Interviewer: The target is a TIGR00725 family protein, and the site spans several helices and their neighbouring loops.

Its sequence is: MRRIGVIGAGLCDDRIYELAYTVGQMVAERGAILYCGGLGGVMEASAKGACSKGGLTVGIIPGVKASEANDYIKIPIVTGMGHARNVILVRSCEALIAISGSHGTLSEIALALKMWKPVIGLHTWKDIPEVHYVETAKDAVEKAFSLLP

The starting minibinder, of 71 residues, is: ESEAEKLFKEAKKLEKKLDSGNETEDDYEAAAQAYLAAYKFAPKRSKEAEEILDALRDLLIEASEKFGDYN

This is the structural model for those sequences.
Amino acid sequence: MRRIGVIGAGLCDDRIYELAYTVGQMVAERGAILYCGGLGGVMEASAKGACSKGGLTVGIIPGVKASEANDYIKIPIVTGMGHARNVILVRSCEALIAISGSHGTLSEIALALKMWKPVIGLHTWKDIPEVHYVETAKDAVEKAFSLLP
Amino acid sequence: ESEAEKLFKEAKKLEKKLDSGNETEDDYEAAAQAYLAAYKFAPKRSKEAEEILDALRDLLIEASEKFGDYN
């Protein structure tokens, strides 16, 4: 099974939530496992979308309790590592889809680029070398699968 | 001195100014953009590119902690 990461903010508006939800659905429809940070916003939306299509969801949790994961994480990995858990998240994924987000999201993009992981940018930080920019959930998932090792 | 090295030094200088206690998100964004400018000139997958990405990541973790980014 392929491992696709979704990264983005823990709070987002309805437009970005819907976008992340659709990405999650399409990742699950392709038979891939969805990885995320396990919290709210983009992370929650994409996990919910994957669950709606019967997909497996893995959450790499920054805190010390599995109950900190959103309701759509089927497999919580409890780390207690705070931001450092993002190394586990990014290293575990074969490609990452970055959706909107702010400084935390850019830090994850930088980490993924350092690890030479494919990064697809969807309504996020523009003009970063090596990031593959798309405009739709469909194109994001298609691009992610096209770049798998 | 390469353009990437010059810009990386400029970005680090800008980051060092962020220790006043009154920095805004825009101040952190400016430093992040300076690191990104350096990254654009670094050879693809080079040690230099990796060093710039590390510095950028460290800056952005600090910003996310300071301003409550919920990633």

How do they meet?

Designer: The binder's second and third helices lie against the site, and its tail reaches target R85, T105 and E108. All structures here are modelled, and every effect on binding is a prediction, not a measurement.

Interviewer: The starting design is the current lead. Its E29 rests on target W125, and its I61 on target H83. With E29Q and I61A, would you call the mutant a stronger or weaker binder?

Designer: Much weaker, by prediction. Q29 stays on W125, but A61 only grazes target H83 and S107. Lost hydrophobic bulk may be the cost, though the two swaps aren't separated.

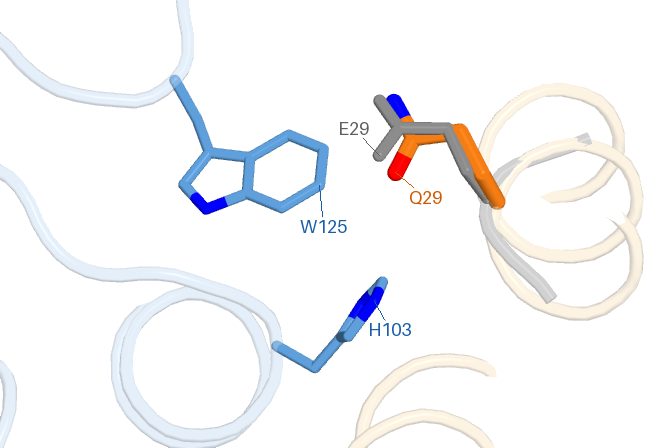
E29Q is shown near target H103 and W125, with the old side chain gray, the new one orange and target residues blue. The close-ups each come from a single predicted structure, whose polar contacts are dashed; some don't hold up in repeat predictions, and the text doesn't count them.

Interviewer: Binder K44 forms a salt bridge with target E130, while I61 and Y70 touch target H83 and L11. Are K44N, I61Y and Y70H likely to reinforce the interaction?

Designer: No, they likely undermine it. N44 hydrogen-bonds to E130, Y61 keeps H83, and H70 makes a backbone hydrogen bond with target G10. Perhaps these fail to repay the lost charge pairing and altered packing.

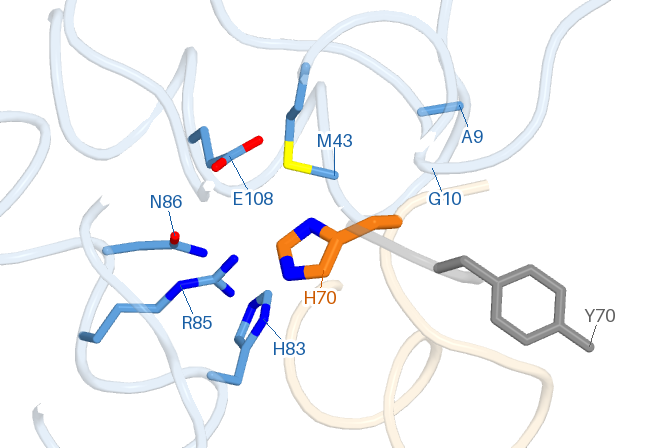
Y70H is shown with target G10, H83 and R85.

Interviewer: Binder D69 hydrogen-bonds to target H103's backbone, and Y70 lies against target L11. Tag the D69E, Y70N mutant: better, worse or tie?

Designer: A predicted tie. E69 has no stable partner and N70 meets target G10, suggesting that neither original contact is essential.

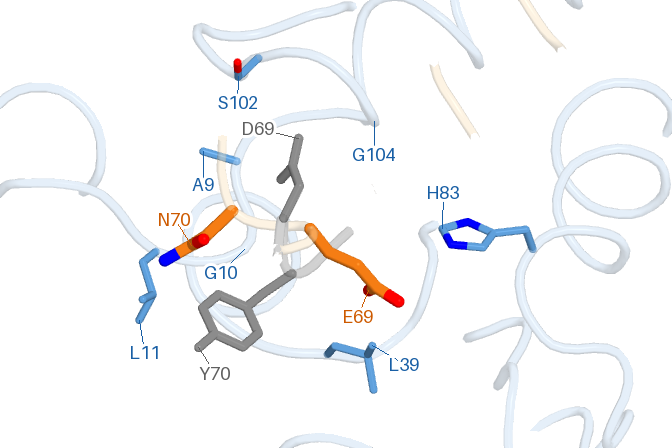
Y70N and D69E appear near target G10, L11 and S102.

Interviewer: Binder Y39 nestles against target L113, I128 and P129. Does Y39F, with Y70D at the L11 contact, raise, lower or preserve binding?

Designer: It preserves predicted binding. F39 holds L113 and P129, while D70 just brushes target G10. The hydroxyl of Y39 seems dispensable.

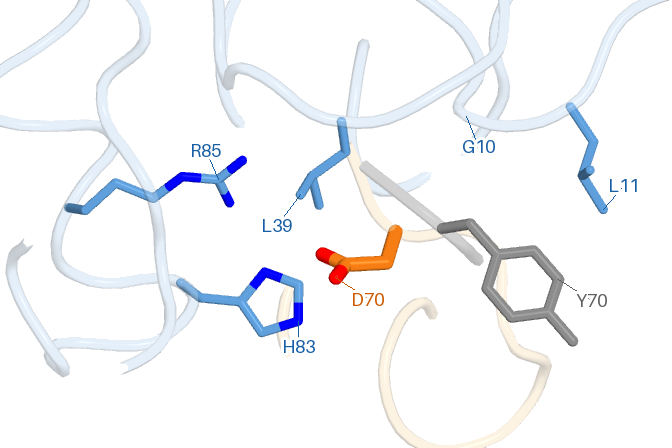
Y70D is shown with target G10, L11 and H83.

Interviewer: At those same contacts, do Y39N and Y70H bring stronger binding than the current lead's?

Designer: No, modelled binding weakens sharply. N39 scarcely reaches target P129, binder K44 loses its salt bridge, and H70 bonds to target G10's backbone. A small polar residue at 39 probably leaves the hydrophobic patch poorly covered.

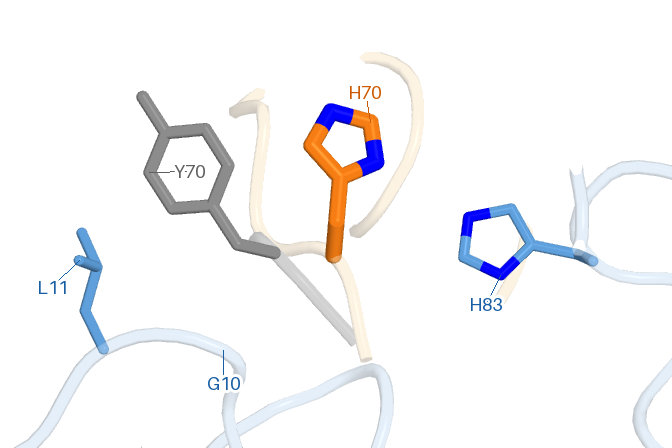
Y70H appears beside target G10, L11 and H83.

Interviewer: Binder L36 touches target I128, E50 touches target K114, and N71 hydrogen-bonds to target R85, T105 and E108. Is complex formation favoured or disfavoured by L36I, E50G and N71S?

Designer: Favoured in the prediction, so this becomes the current lead. I36 keeps I128, and G50 hardly meets K114. S71 retains those bonding partners and adds bonds to the backbones of target G8 and T105. Serine may fit this pocket more neatly, but the gain belongs to the trio.

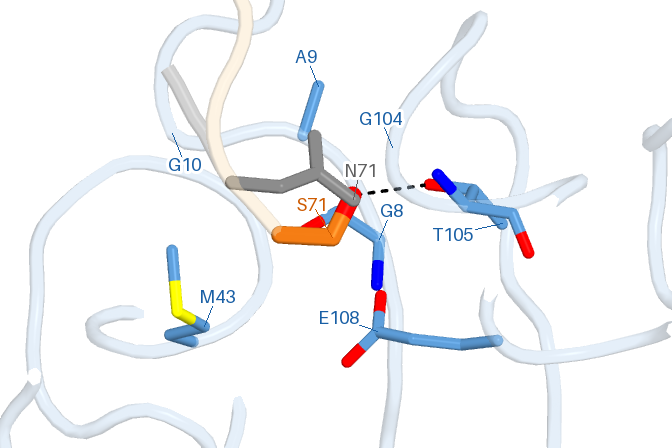
N71S is shown among target G8, G104, T105 and E108.

Interviewer: Binder I36 contacts target I128, R57 contacts target S107 and L111, and L60 contacts target H103, L106 and S107. Would I36L, R57F and L60Y make a stronger or weaker binder?

Designer: A far weaker one, as modelled. L36 and F57 keep their partners. Y60 leaves L106 and reaches target H83 and G104, while binder E25 and A63 lose H103. A ring at 60 may crowd the interface.

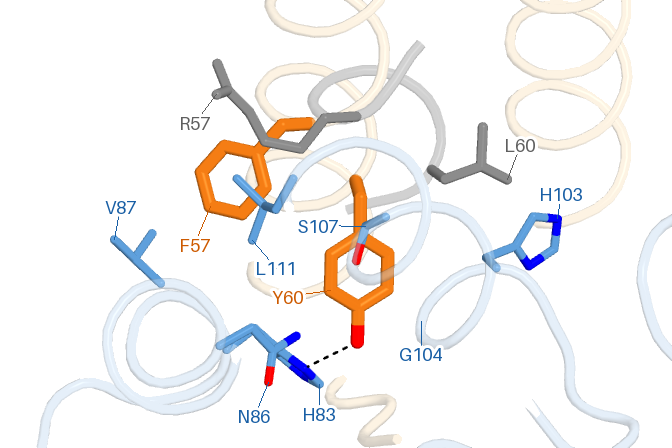
L60Y and R57F appear with target H83, H103, S107 and L111.

Interviewer: In the current lead, Y70 bonds to target G10's backbone and touches target L39 and H83. Is Y70W, with R57Y at the S107 and L111 contact, likely to reinforce the interaction?

Designer: Yes, it is likely reinforced, and both swaps carry forward. Y57 keeps those partners, while W70 adds target P62 and G82. The larger ring plausibly covers more surface, although Y57 may also contribute.

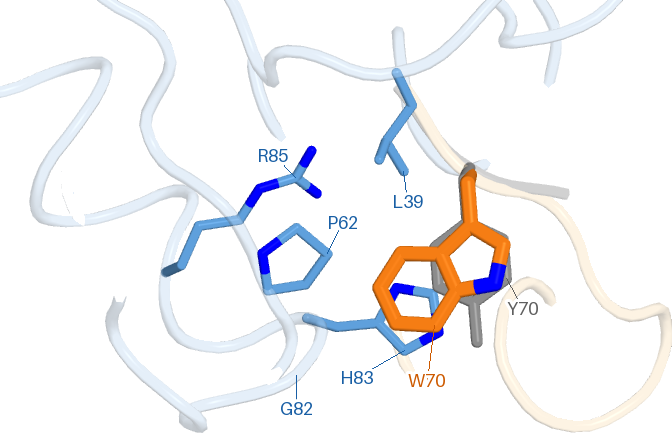
Y70W is shown against target L39, P62, G82 and H83.

Interviewer: Binder E25 sits against target H103, and K40 against target D127 and P129. Is E25G with K40E better, worse or a tie?

Designer: Far worse, by prediction. The mutant can't be placed reliably, so its contacts are unknown. Glutamate might repel D127, and glycine might loosen the helix.

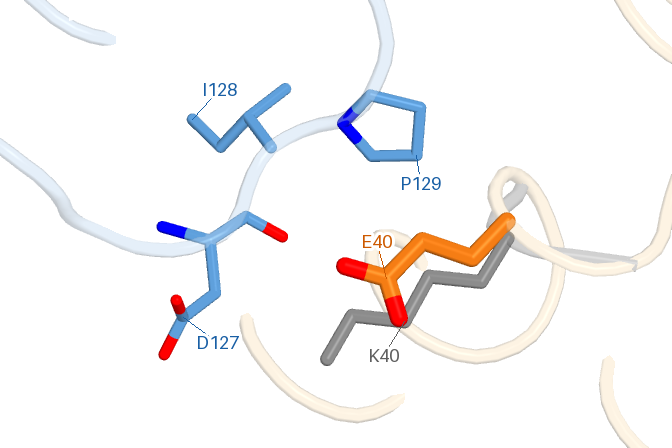
K40E is shown near target D127, I128 and P129, with the mutant laid onto the earlier design's pose.

Interviewer: Binder E29 meets target W125, and Y39 covers target L113, I128 and P129. Do E29K and Y39F raise, lower or preserve binding?

Designer: They are expected to preserve it. Both keep their partners, and binder K44's salt bridge disappears without evident cost. Position 29 apparently needs no negative charge.

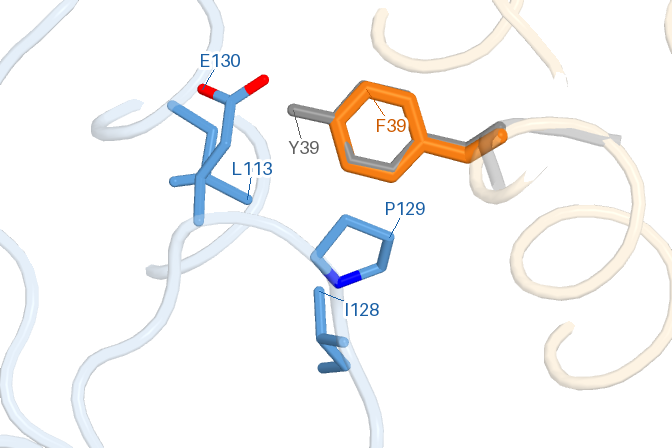
Y39F appears with target L113, I128, P129 and E130.

Interviewer: Binder E25 and E65 touch target H103 and H83, while W70 spans target L39, P62, G82 and H83. Do E25T, E65Q and W70L strengthen binding over the current lead?

Designer: No, computed binding weakens. T25 and Q65 hold their contacts, but L70 loses P62, G82 and the bond to target G10, and binder S71's bonds rearrange. A less well seated tail may be responsible.

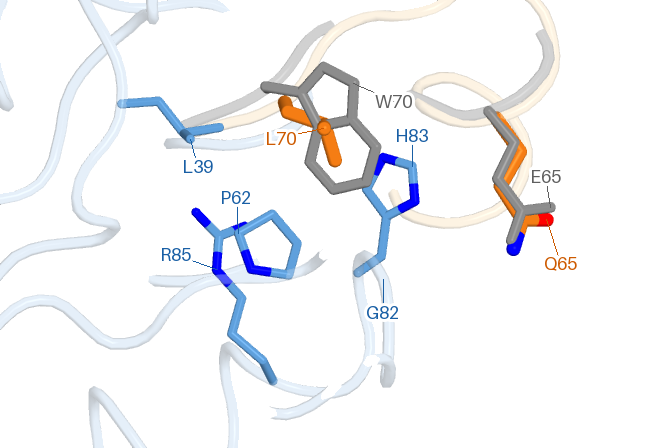
W70L and E65Q are shown near target L39, P62, G82 and H83.

Interviewer: Binder Y39 covers the hydrophobic patch, K44 pairs with target E130, and D69 bonds to the backbones of target H103 and G104. Do Y39Q, K44R and D69S favour or disfavour the complex?

Designer: They strongly disfavour it in the model. Q39 retains only target P129, R44 finds no lasting partner, and S69 skims target S102. Binder E29, I36 and K40 also lose contacts, suggesting that the second helix loses its seating.

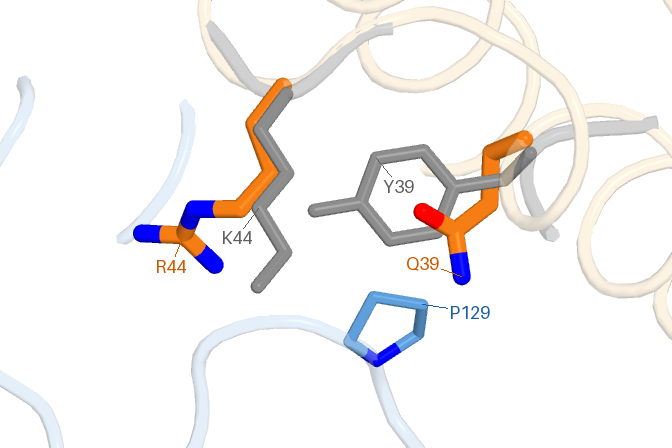
Y39Q and K44R appear near target P129, with the old binder laid onto the new pose.

Interviewer: Binder G50 hardly reaches target K114, and A63 rests on target H103. Would G50E and A63H give a stronger or weaker binder?

Designer: Weaker, by prediction. E50 has no settled contact. H63 stays on H103, but binder S64 and D69 lose bonds to the target backbone, so extra bulk at 63 may disturb its neighbours.

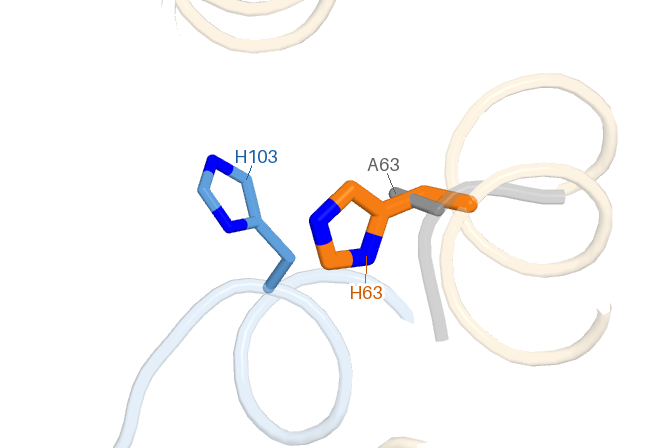
A63H is shown beside target H103.

Interviewer: Binder Y57 touches target S107 and L111, W70 covers the surface around target P62, and S71 nestles among target G8, G104 and T105. Are Y57F, W70D and S71N likely to reinforce the interaction?

Designer: No, they likely undermine it severely. F57 keeps its partners, but D70 merely brushes target A9 and G10, and N71 loses G8 and T105. Aspartate was tolerated in place of the starting tyrosine, so the drop may reflect surrendering the tail's later gains.

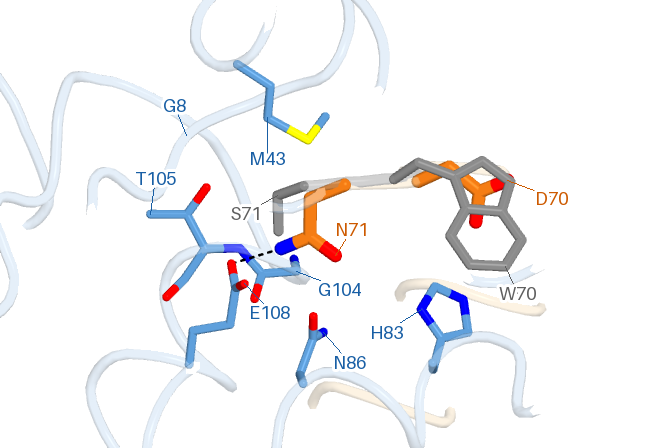
S71N and W70D appear with target G8, H83, G104 and T105.

Interviewer: Binder K44 and D54 form salt bridges with target E130 and K114. How would you tag K44P with D54P: better, worse or tie?

Designer: Much worse, as computed. Neither proline holds a target contact, and binder I36 loses target I128. Proline lacks a backbone amide hydrogen, so at 54 it probably also distorts the helix.

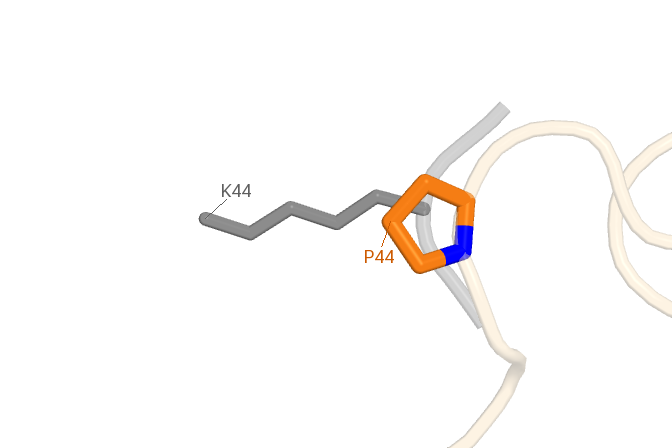
K44P is shown with the old binder laid onto the new pose and no target residue close enough to draw.

Interviewer: Binder L60 lies against target H103, L106 and S107, and E65 against target H83. Do L60S and E65K raise, lower or preserve binding?

Designer: They raise predicted binding, making this the current lead. Both keep their partners. Binder A32 and L56 gain target W125 and L106, and E25's backbone bonds to H103. A smaller residue at 60 may let the helices settle, though the charge reversal at 65 could matter too.

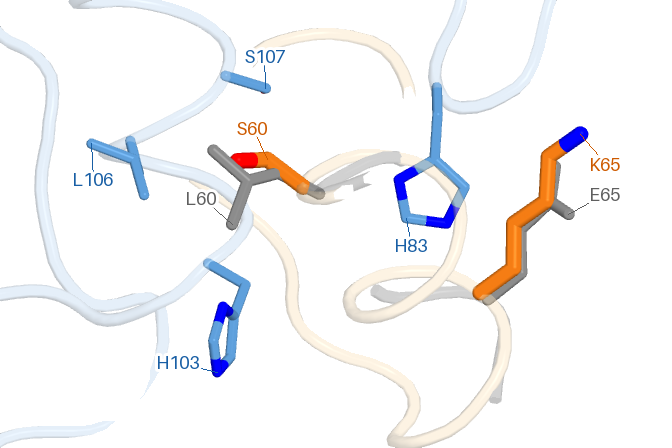
L60S and E65K appear with target H83, H103, L106 and S107.

Interviewer: Binder E29 touches target W125, and S64 hydrogen-bonds to target G104's backbone. Do E29K and S64A bring stronger binding?

Designer: No, modelled binding roughly matches the current lead, which stays. K29 keeps W125, while A64 loses the bond. A new bond from binder D69 to target S102 may compensate.

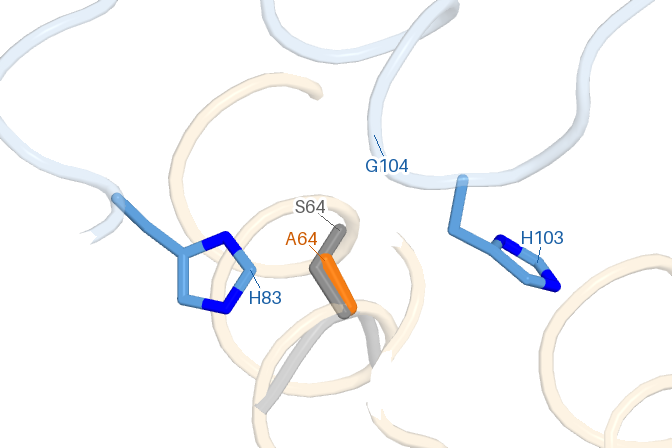
S64A is shown near target H83, H103 and G104.

Interviewer: Binder Y28 grazes target H103, Y57 meets target S107 and L111, and S71 bonds to target G8, R85, T105 and E108. Is the complex favoured or disfavoured by Y28N, Y57F and S71H?

Designer: Heavily disfavoured, by prediction. Contacts at 28 and 57 change little, but H71 loses those bonds and only skims target G10, while binder W70 loses its backbone bond. Histidine is probably too large for the pocket, though it isn't tested alone.

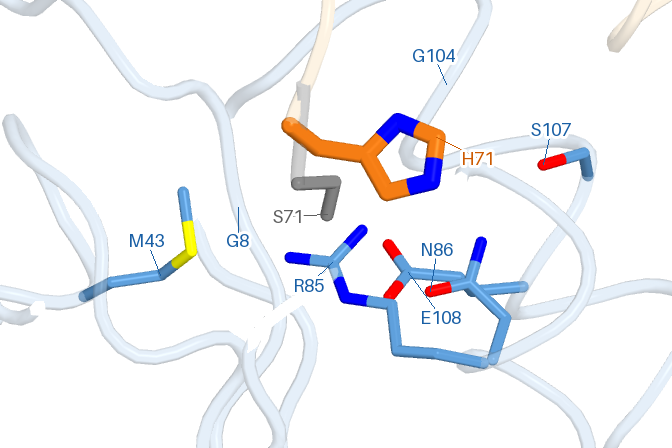
S71H appears with target G8, R85, G104 and E108.

Interviewer: Which design is best overall?

Designer: The one carrying L36I, E50G, R57Y, L60S, E65K, Y70W and N71S. It is predicted to bind far better than the start, with a confidently modelled interface.

Its sequence is: ESEAEKLFKEAKKLEKKLDSGNETEDDYEAAAQAYIAAYKFAPKRSKEAGEILDALYDLSIEASKKFGDWS

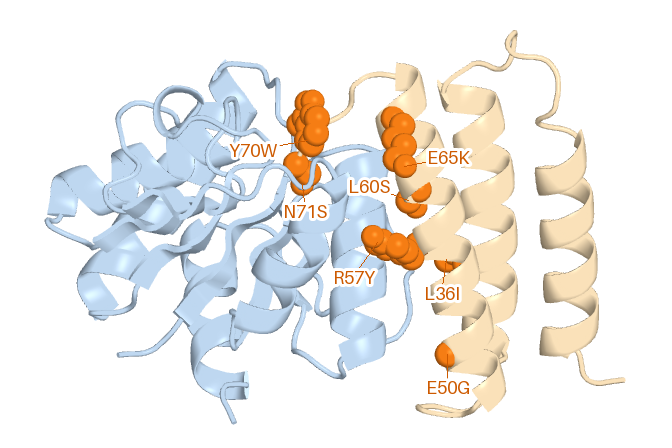
The final complex shows the target in pale blue and the binder in pale orange, with side chains that differ from the start as orange spheres.

Interviewer: What does this target want from a binder?

Designer: The swaps come in groups, so preferences at single positions are inferences. On the second helix, the predictions favour an aromatic ring at binder 39 over target L113, I128 and P129, supported by an aliphatic residue at 36 and lysine at 40 near target D127.

On the third helix, they favour keeping leucines at 53 and 56 and aspartate at 54 opposite target K114, with tyrosine at 57, isoleucine at 61 and lysine at 65. Small residues suit 60 and 63, beside target H103. In the tail, they favour tryptophan at 70 across target L39, P62, G82 and H83, then a small hydrogen-bonding serine at 71 by target T105 and E108.

Binder positions 29, 64 and 69 appear to tolerate some change. The predictions argue against polar amides at 39, bulk at 60, 63 or 71, shrinking 61 or W70, an acidic residue facing target D127, and proline within the third helix.